The surface this binder covered on the lipocalin-like domain-containing protein from Chryseobacterium was made of several strands, their neighboring loops and a small piece of helix. It offered a mixed chemistry, with tyrosine rings and aliphatic side chains lying among charged groups and exposed backbone. The binder was a nanobody (VHH) of 113 residues. All the structures and binding effects described here were computed, and none was measured.

Target sequence: MLIINCNSQQKIGVVAKNNAESQNVIEYFLGNWKFVEKRYIDGDEKKIYPLQECMKKYIWQFQKENQQLFLTKNYFTGKNCSVKSSSGKITISIQGSSIFYTEADLKRKENFTKISKNSFSFNYRDILNGKVRQIEDIYERQ

Starting nanobody: EVQLVESGGGVVQPGGSLRLSCVASRIIIGDFDMAWYRQTPGNQRDWLATITSDGKTYYADSVKGRFTVSRDNAKNTVYLQMNSLRPEDTALYYCRDLIFNYWGQGTLVTVSS

Predicted structure:
Amino acid sequence: MLIINCNSQQKIGVVAKNNAESQNVIEYFLGNWKFVEKRYIDGDEKKIYPLQECMKKYIWQFQKENQQLFLTKNYFTGKNCSVKSSSGKITISIQGSSIFYTEADLKRKENFTKISKNSFSFNYRDILNGKVRQIEDIYERQ
Amino acid sequence: EVQLVESGGGVVQPGGSLRLSCVASRIIIGDFDMAWYRQTPGNQRDWLATITSDGKTYYADSVKGRFTVSRDNAKNTVYLQMNSLRPEDTALYYCRDLIFNYWGQGTLVTVSS
Repeated sequence: MLIINCNSQQKIGVVAKNNAESQNVIEYFLGNWKFVEKRYIDGDEKKIYPLQECMKKYIWQFQKENQQLFLTKNYFTGKNCSVKSSSGKITISIQGSSIFYTEADLKRKENFTKISKNSFSFNYRDILNGKVRQIEDIYERQ
Repeated sequence: EVQLVESGGGVVQPGGSLRLSCVASRIIIGDFDMAWYRQTPGNQRDWLATITSDGKTYYADSVKGRFTVSRDNAKNTVYLQMNSLRPEDTALYYCRDLIFNYWGQGTLVTVSS
């Protein structure tokens, strides 16, 4: 016998579950995440794009202050990766599987996939080696 | 903050040449893949050329043989040499960092007789 599910208790349960999942996603991202690998699809194959050494020091730092969620991007460039730079603190929001923010008047949407408790990726299409490719940028918790 | 600033745009006749420059601040440009794009009103930004951190170059078919991307790391600058310019090359030209996804504000190129 099937139970027809059109009552308000099911809607309340779905909303409560979604709120718990949203809080879990926020808690998941808090802290520092190191960029470790860029992968792309070439035909049927996944390939690794070779990163320069300083690009492996690229860090996304997520912080929560006064109910606001912030991102700071940290980069290192130059000889021996000695030139440090930062995006400064950027206000962000996380909705579904995307991070939204504005940087230098550009609205950005970063589509992510959780790989494990200590790893996620950003997934997007962009120019790589002269062609538009599906790209996966992998980050690891520090 | 990281900034990219394009320059060298202007008005030229068909068949003419221009060299665009993109100067970076607060990052060492030689560590990055850098690209040139252009945009006409009402359209998306079109990729034109890339120079990778290890010096490889790639070009869109529309500009192969006419445009050359290059880099001078001592000046922290990427160039786009544009030869045999055509009226359809009229656009706002942008440089872009392909790794951290920063864009310049653009420089206008107008090709008209």

Residues are numbered sequentially along each chain, without an antibody numbering scheme. In the starting model, the nanobody's CDR1 lay around target Thr77 and Gly78 and also reached Tyr49. CDR2 touched target Gln52 and the loop carrying Asn129 and Gly130, while CDR3 met target Met55, Tyr58, Tyr75, Glu103, Arg108 and Asp126. From the framework, Val2, Trp47 and Trp103 rested on target Tyr75, Ile127 and Leu106, respectively. Each mutant carried one replacement in the nanobody and was compared with the best design so far.

Tyr58Val, in CDR2, was strongly disfavored by the calculation. The nanobody's Tyr58 had lain against target Asn129 and Gly130, and with valine there the complex could no longer be modelled with confidence. Glycine leaves its backbone open to a flat ring, and a short, branched side chain probably could not cover the same surface.

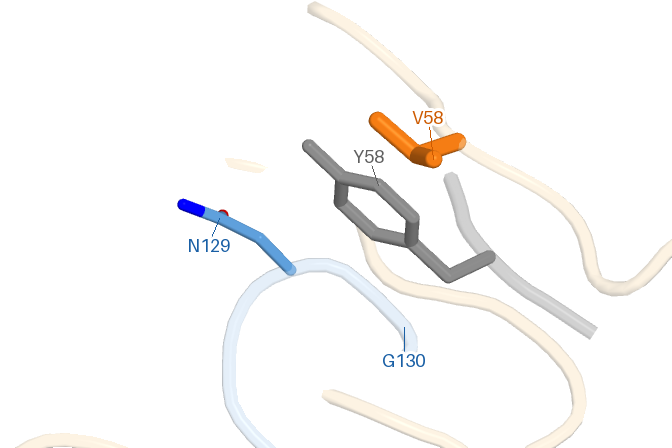
Tyr58Val beside target Asn129 and Gly130, with the old side chain in gray, the new one in orange and the target's residues in blue. The close-ups each come from a single predicted structure, whose polar contacts are dashed; only those that persist from model to model count as bonds in the text.

Ser53Tyr, also in CDR2, was predicted to strengthen binding and became the best design so far. Serine had touched only target Gln52, forming a hydrogen bond with it. Tyrosine gave up that bond but packed against both Gln52 and Tyr49 and hydrogen-bonded to the backbone of Pro50, so its longer reach seems to have suited this loop. Elsewhere, nanobody Asp31 gained a backbone hydrogen bond to target Gln52, while Ile28 lost its bond to target Thr77 and Tyr102 drew away from target Tyr75.

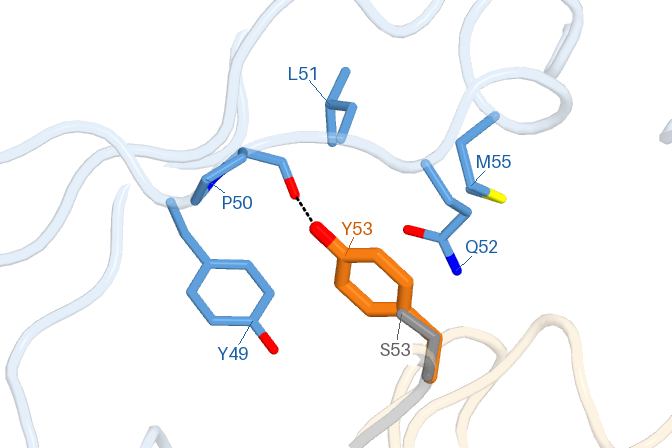
Ser53Tyr with target Tyr49, Pro50, Leu51, Gln52 and Met55.

With Arg96Val in CDR3, predicted affinity was far lower. The arginine had formed a salt bridge with target Asp126, and the mutant had no reliable binding geometry. Valine has neither the charge nor the length to meet that carboxylate, which suggests that the ion pair helped hold the nanobody in place.

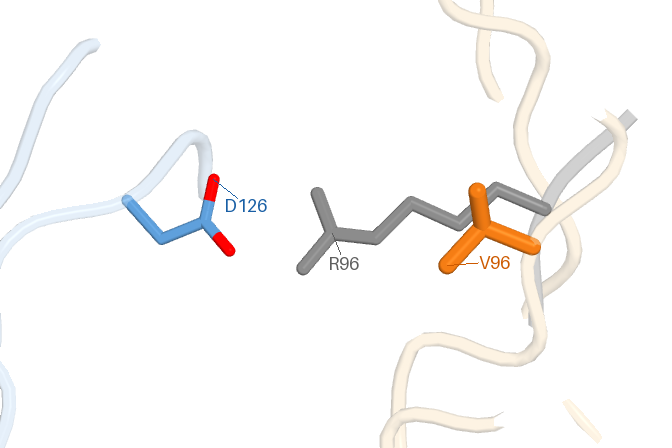
Arg96Val and target Asp126.

Tyr58Phe ranked about level with the best design so far and was not adopted. Phenylalanine covered target Asn129 and Gly130 just as tyrosine had. The two differ only by a hydroxyl, so the ring appeared to be the useful part.

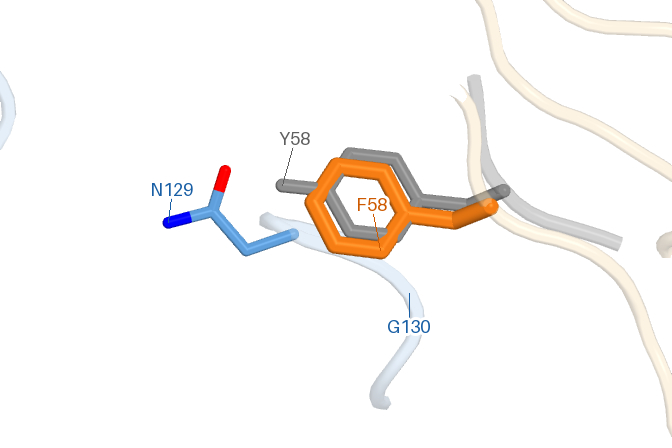
Tyr58Phe next to target Asn129 and Gly130.

Tyr53Val was predicted to weaken binding. Valine still touched target Gln52, but the packing against Tyr49 and the hydrogen bond to the Pro50 backbone were gone, as was the bond from nanobody Asp31 to target Gln52. A small hydrophobic group apparently could not span the loop as tyrosine did.

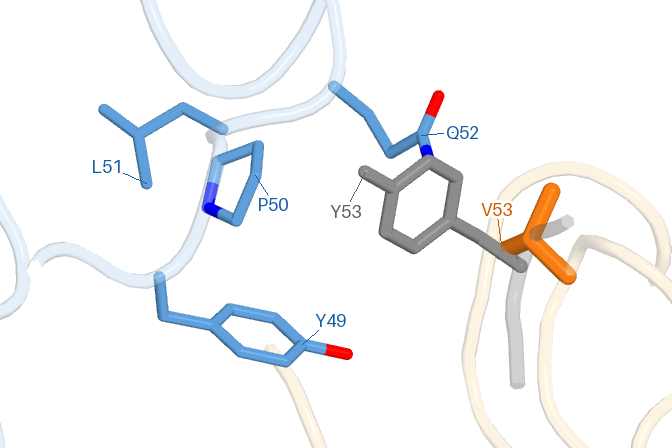
Tyr53Val with target Tyr49, Pro50, Leu51 and Gln52.

The Tyr58Ser mutant ranked far worse. Where the ring had rested on target Asn129 and Gly130, serine made no lasting contact, and nanobody Asn101 also stopped packing against target Arg108. New CDR1 contacts, from Ile28 to target Thr77 and Val83 and from Phe32 to target Met55, did not make up the difference. A hydroxyl without the ring seemed of little use here.

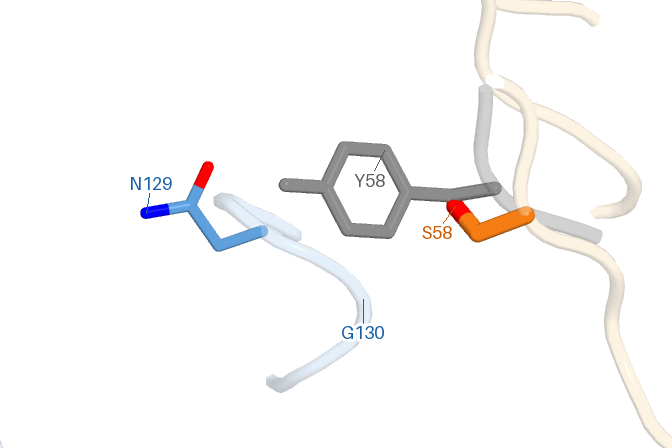
Tyr58Ser alongside target Asn129 and Gly130.

The calculation favored Phe100Tyr in CDR3, and this replacement joined Tyr53 in the best design so far. Phenylalanine had sat against target Met55, Tyr75 and the target's own Tyr58. Tyrosine kept the contacts with the aromatic residues, though not with Met55, and its hydroxyl had no evident bonding partner. Local contacts therefore did not explain the gain. It may have come from adjustments nearby: nanobody Ile28 recovered its backbone hydrogen bond to target Thr77 and packed on Val83, and nanobody Tyr53 reached target Met55, although Asp31 lost its bond to target Gln52.

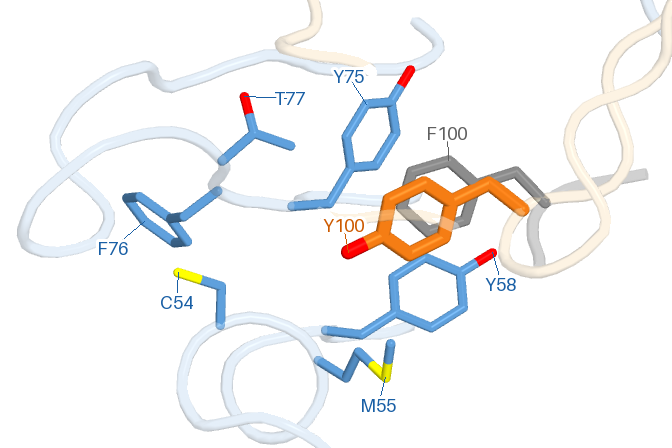
Phe100Tyr among target Cys54, Met55, Tyr58, Tyr75, Phe76 and Thr77.

Asp33Phe, in CDR1, lowered predicted affinity sharply. Aspartate had hydrogen-bonded to target Tyr49, whereas phenylalanine could only lean against it. Nanobody Tyr53 also lost its packing on target Tyr49 and its bond to the Pro50 backbone. The bulky ring probably did double harm, removing a polar partner and disturbing a neighbor that used the same loop.

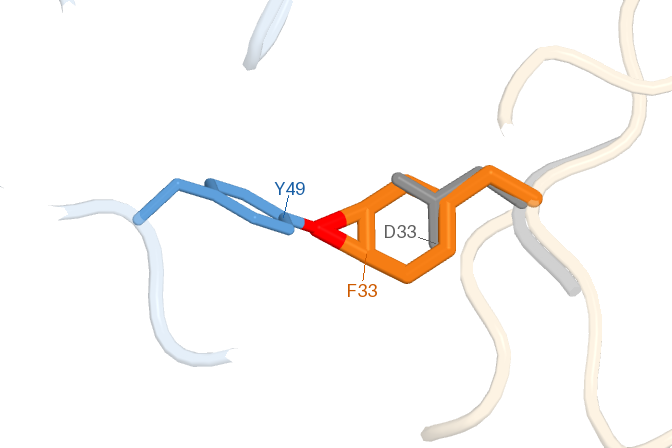
Asp33Phe and target Tyr49.

Asp31Ser, in the same CDR, left predicted binding essentially unchanged, and aspartate stayed. It had packed on target Thr77 and hydrogen-bonded to the backbone of Gly78, while serine only grazed Gln52, Met55 and Gly78. Those aspartate contacts seemed dispensable in this design, at least with another polar residue in its place.

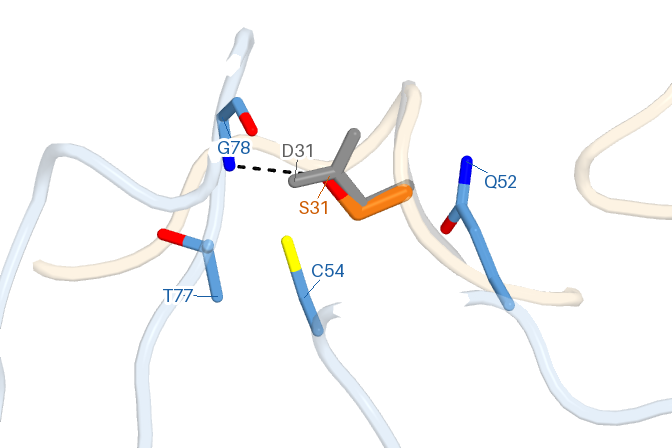
Asp31Ser with target Gln52, Cys54, Thr77 and Gly78.

Tyr53Ile ranked worse than the best design so far. Tyrosine by now touched target Tyr49, Gln52 and Met55 and bonded to the Pro50 backbone, but isoleucine retained only the Gln52 contact. The result echoed valine and suggested that hydrophobicity alone could not replace a long aromatic side chain with a polar tip.

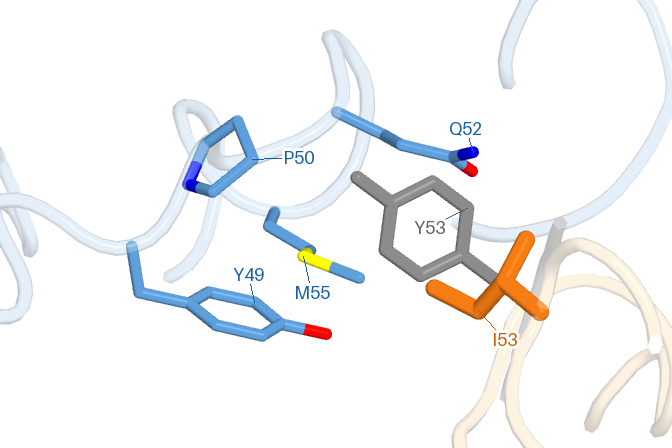
Tyr53Ile with target Tyr49, Pro50, Gln52 and Met55.

Tyr58Gln was predicted to weaken binding greatly. The ring's packing on target Asn129 and Gly130 gave way to a model in which the nanobody's placement was uncertain. Glutamine could in principle hydrogen-bond to an asparagine or to exposed backbone, but that ability apparently did not substitute for a broad, rigid face.

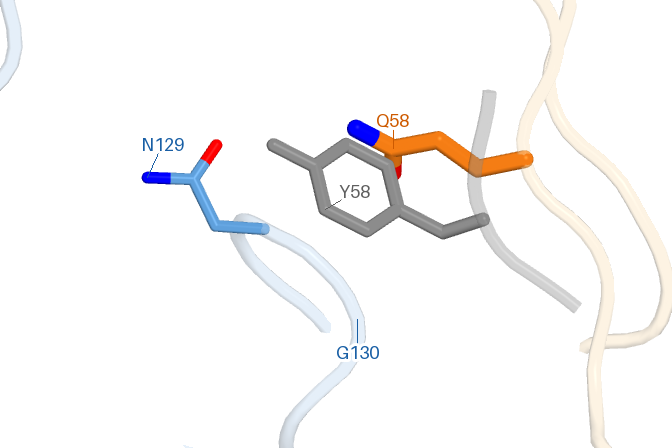
Tyr58Gln near target Asn129 and Gly130.

For Ile28Tyr in CDR1, the ranking hardly moved, so the replacement was not carried forward. Tyrosine preserved the backbone hydrogen bond to target Thr77 and the packing on Thr77 and Gly78, losing only isoleucine's contact with Val83. The position had room for a ring but seemed to gain nothing from it.

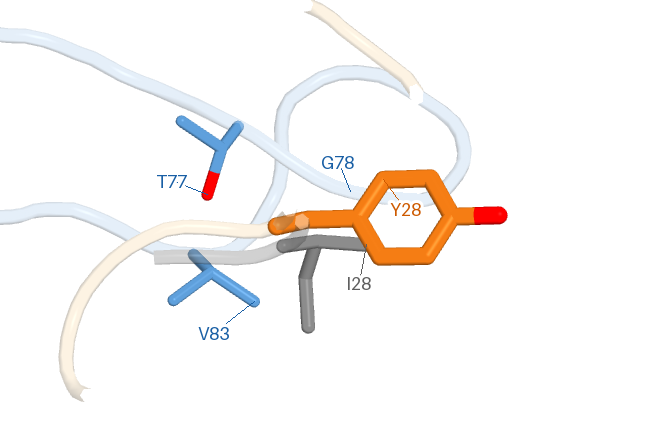
Ile28Tyr with target Thr77, Gly78 and Val83.

Tyr58Phe, tried again now that the nanobody carried Tyr100, made no appreciable difference to predicted affinity. Either ring packed against target Asn129 and Gly130, reinforcing the inference that the hydroxyl was optional. Tyrosine was retained.

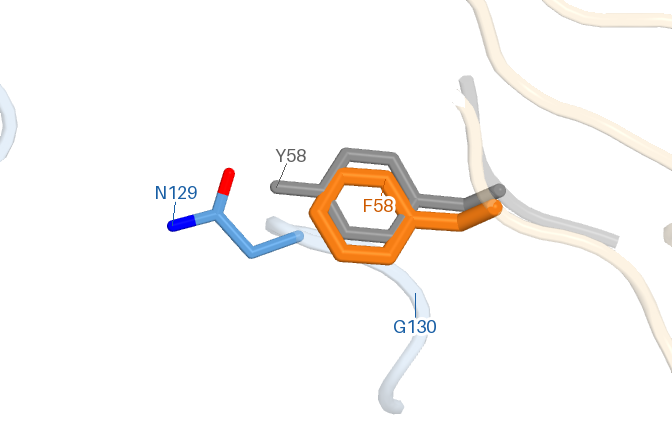
Tyr58Phe against target Asn129 and Gly130.

Ile99Val, in CDR3, was disfavored by the calculation. Valine, one carbon shorter, still packed on target Met55 as isoleucine had. The losses came elsewhere: nanobody Asp31 left target Thr77, Tyr53 left target Met55, and Tyr102 lost a hydrogen bond it had regained with target Tyr75. The fuller side chain may have helped seat the surrounding loops.

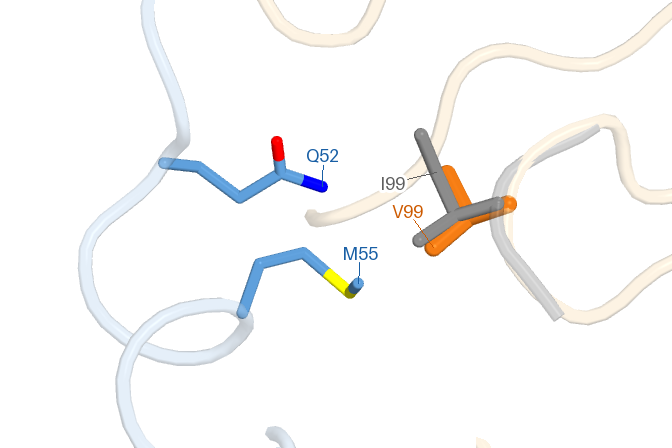
Ile99Val with target Gln52 and Met55.

Predicted affinity fell steeply with Tyr58Met. Tyrosine had covered target Asn129 and Gly130, but the methionine mutant yielded no trustworthy model of the complex. Methionine is fairly long and hydrophobic, so this pointed to the flat shape of a ring as the feature the loop favored.

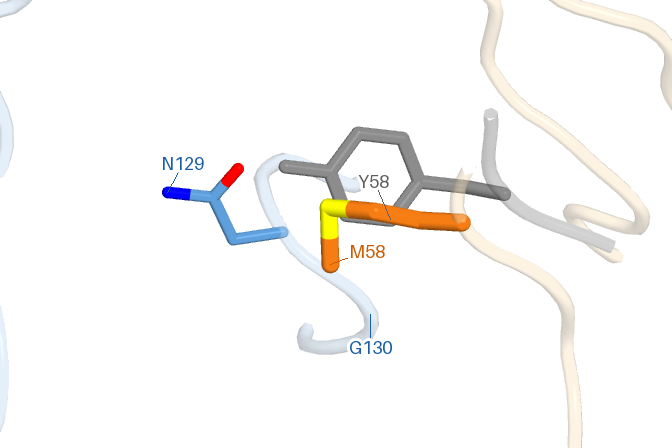
Tyr58Met beside target Asn129 and Gly130.

Ile28Asp ranked better and was carried into the best design so far. Isoleucine had packed on target Thr77, Gly78 and Val83, with a backbone hydrogen bond to Thr77. Aspartate traded these for a hydrogen bond to the Gly78 backbone, a natural partner for a carboxylate when its amide is exposed. Nanobody Ile27 came away from target Tyr75 and Thr77, and Asp31 also left Thr77. Meanwhile, nanobody Glu1 formed a hydrogen bond between its backbone and that of target Ser86, Val2 made a backbone hydrogen bond to target Tyr75, and Phe32 settled on target Met55. The benefit could have come from this wider rearrangement as much as from aspartate's own bond.

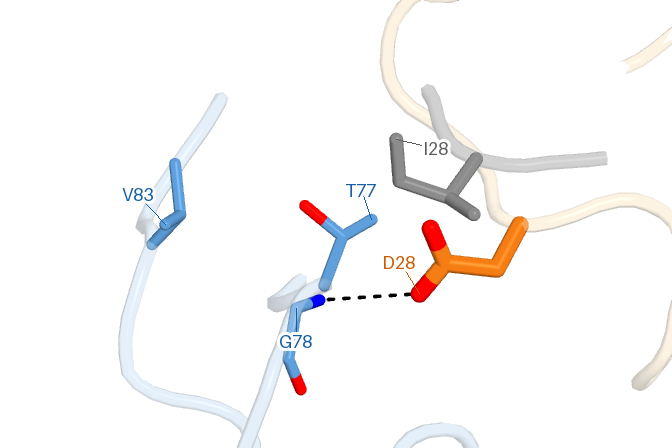
Ile28Asp with target Thr77, Gly78 and Val83.

Asp31Ala was heavily disfavored by the calculation. In the Asp28 design, position 31 packed on target Gln52, and alanine kept that contact, though nanobody Ile99 lost its packing on target Tyr49 and Tyr100 lost a renewed contact with target Met55. These changes did not readily explain so large a drop. Serine had been tolerated earlier, so polarity may have mattered, or the rearranged CDR1 may have become more sensitive at this position.

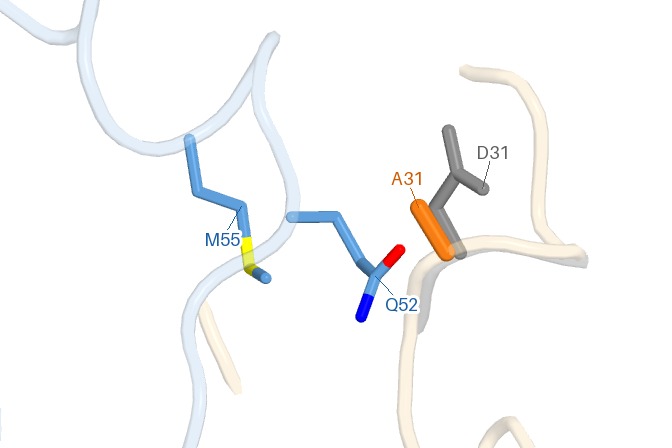
Asp31Ala with target Gln52 and Met55.

Tyr100Lys ranked far worse. Tyrosine had nestled against target Met55, Tyr58 and Tyr75, while lysine kept only Tyr75 and hydrogen-bonded to target Ser85. The whole nanobody shifted: Asp31 and Phe32 moved onto target Thr77 and Asn101 onto target Arg108, but Glu1 and Val2 lost their hold on target Ser86 and Tyr75. A flexible, charged side chain was probably a poor fit for this aromatic, largely hydrophobic patch.

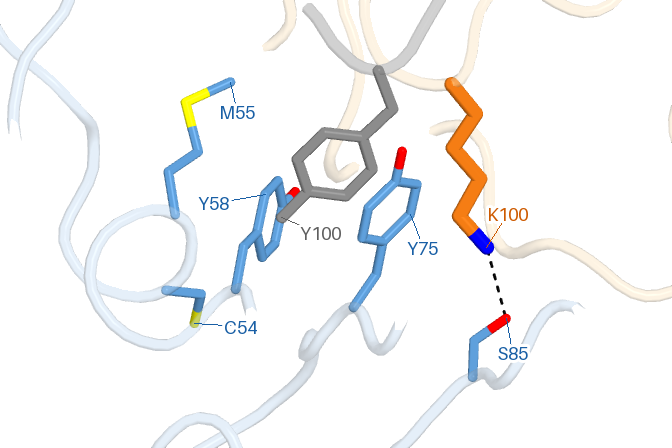
Tyr100Lys among target Cys54, Met55, Tyr58, Tyr75 and Ser85.

The best design overall combined Ser53Tyr, Phe100Tyr and Ile28Asp. It ranked far better than the starting nanobody, and its interface was predicted with confidence.

Final nanobody: EVQLVESGGGVVQPGGSLRLSCVASRIDIGDFDMAWYRQTPGNQRDWLATITYDGKTYYADSVKGRFTVSRDNAKNTVYLQMNSLRPEDTALYYCRDLIYNYWGQGTLVTVSS

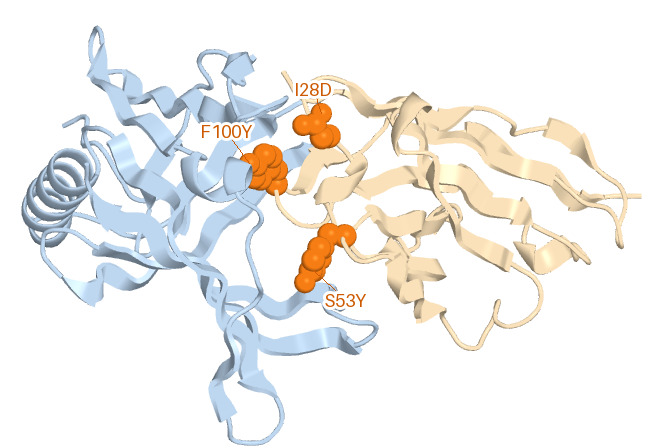
The final complex, with the target in pale blue, the nanobody in pale orange and the side chains that differ from the start as orange spheres.

Taken together, the predictions favored aromatic rings at three nanobody positions. Position 58 needed a flat ring over target Asn129 and Gly130, with tyrosine and phenylalanine serving about equally. Position 53 did best with tyrosine, which spanned target Tyr49, Pro50 and Gln52. Position 100 preferred tyrosine to phenylalanine against target Met55, Tyr58 and Tyr75, and beside it isoleucine at 99 did better on target Met55 than valine.

Around those rings, the calculations favored well-placed polar groups on the nanobody: Arg96 paired with target Asp126, Asp33 bonded to target Tyr49, and Asp28 facing the backbone of target Gly78. At position 31, aspartate was the safest choice, with serine tolerated in an earlier design. The final model also rested nanobody Trp47 on target Ile127 and Gly130, Trp103 on target Leu106, and Asn101 and Tyr102 against target Arg108 and Glu103, though these positions were never varied. The changes to avoid, by these predictions, were non-aromatic residues at 58, branched aliphatic residues at 53, lysine at 100, a shorter side chain at 99, a bulky hydrophobic ring at 33, alanine at 31 and loss of the salt bridge at 96.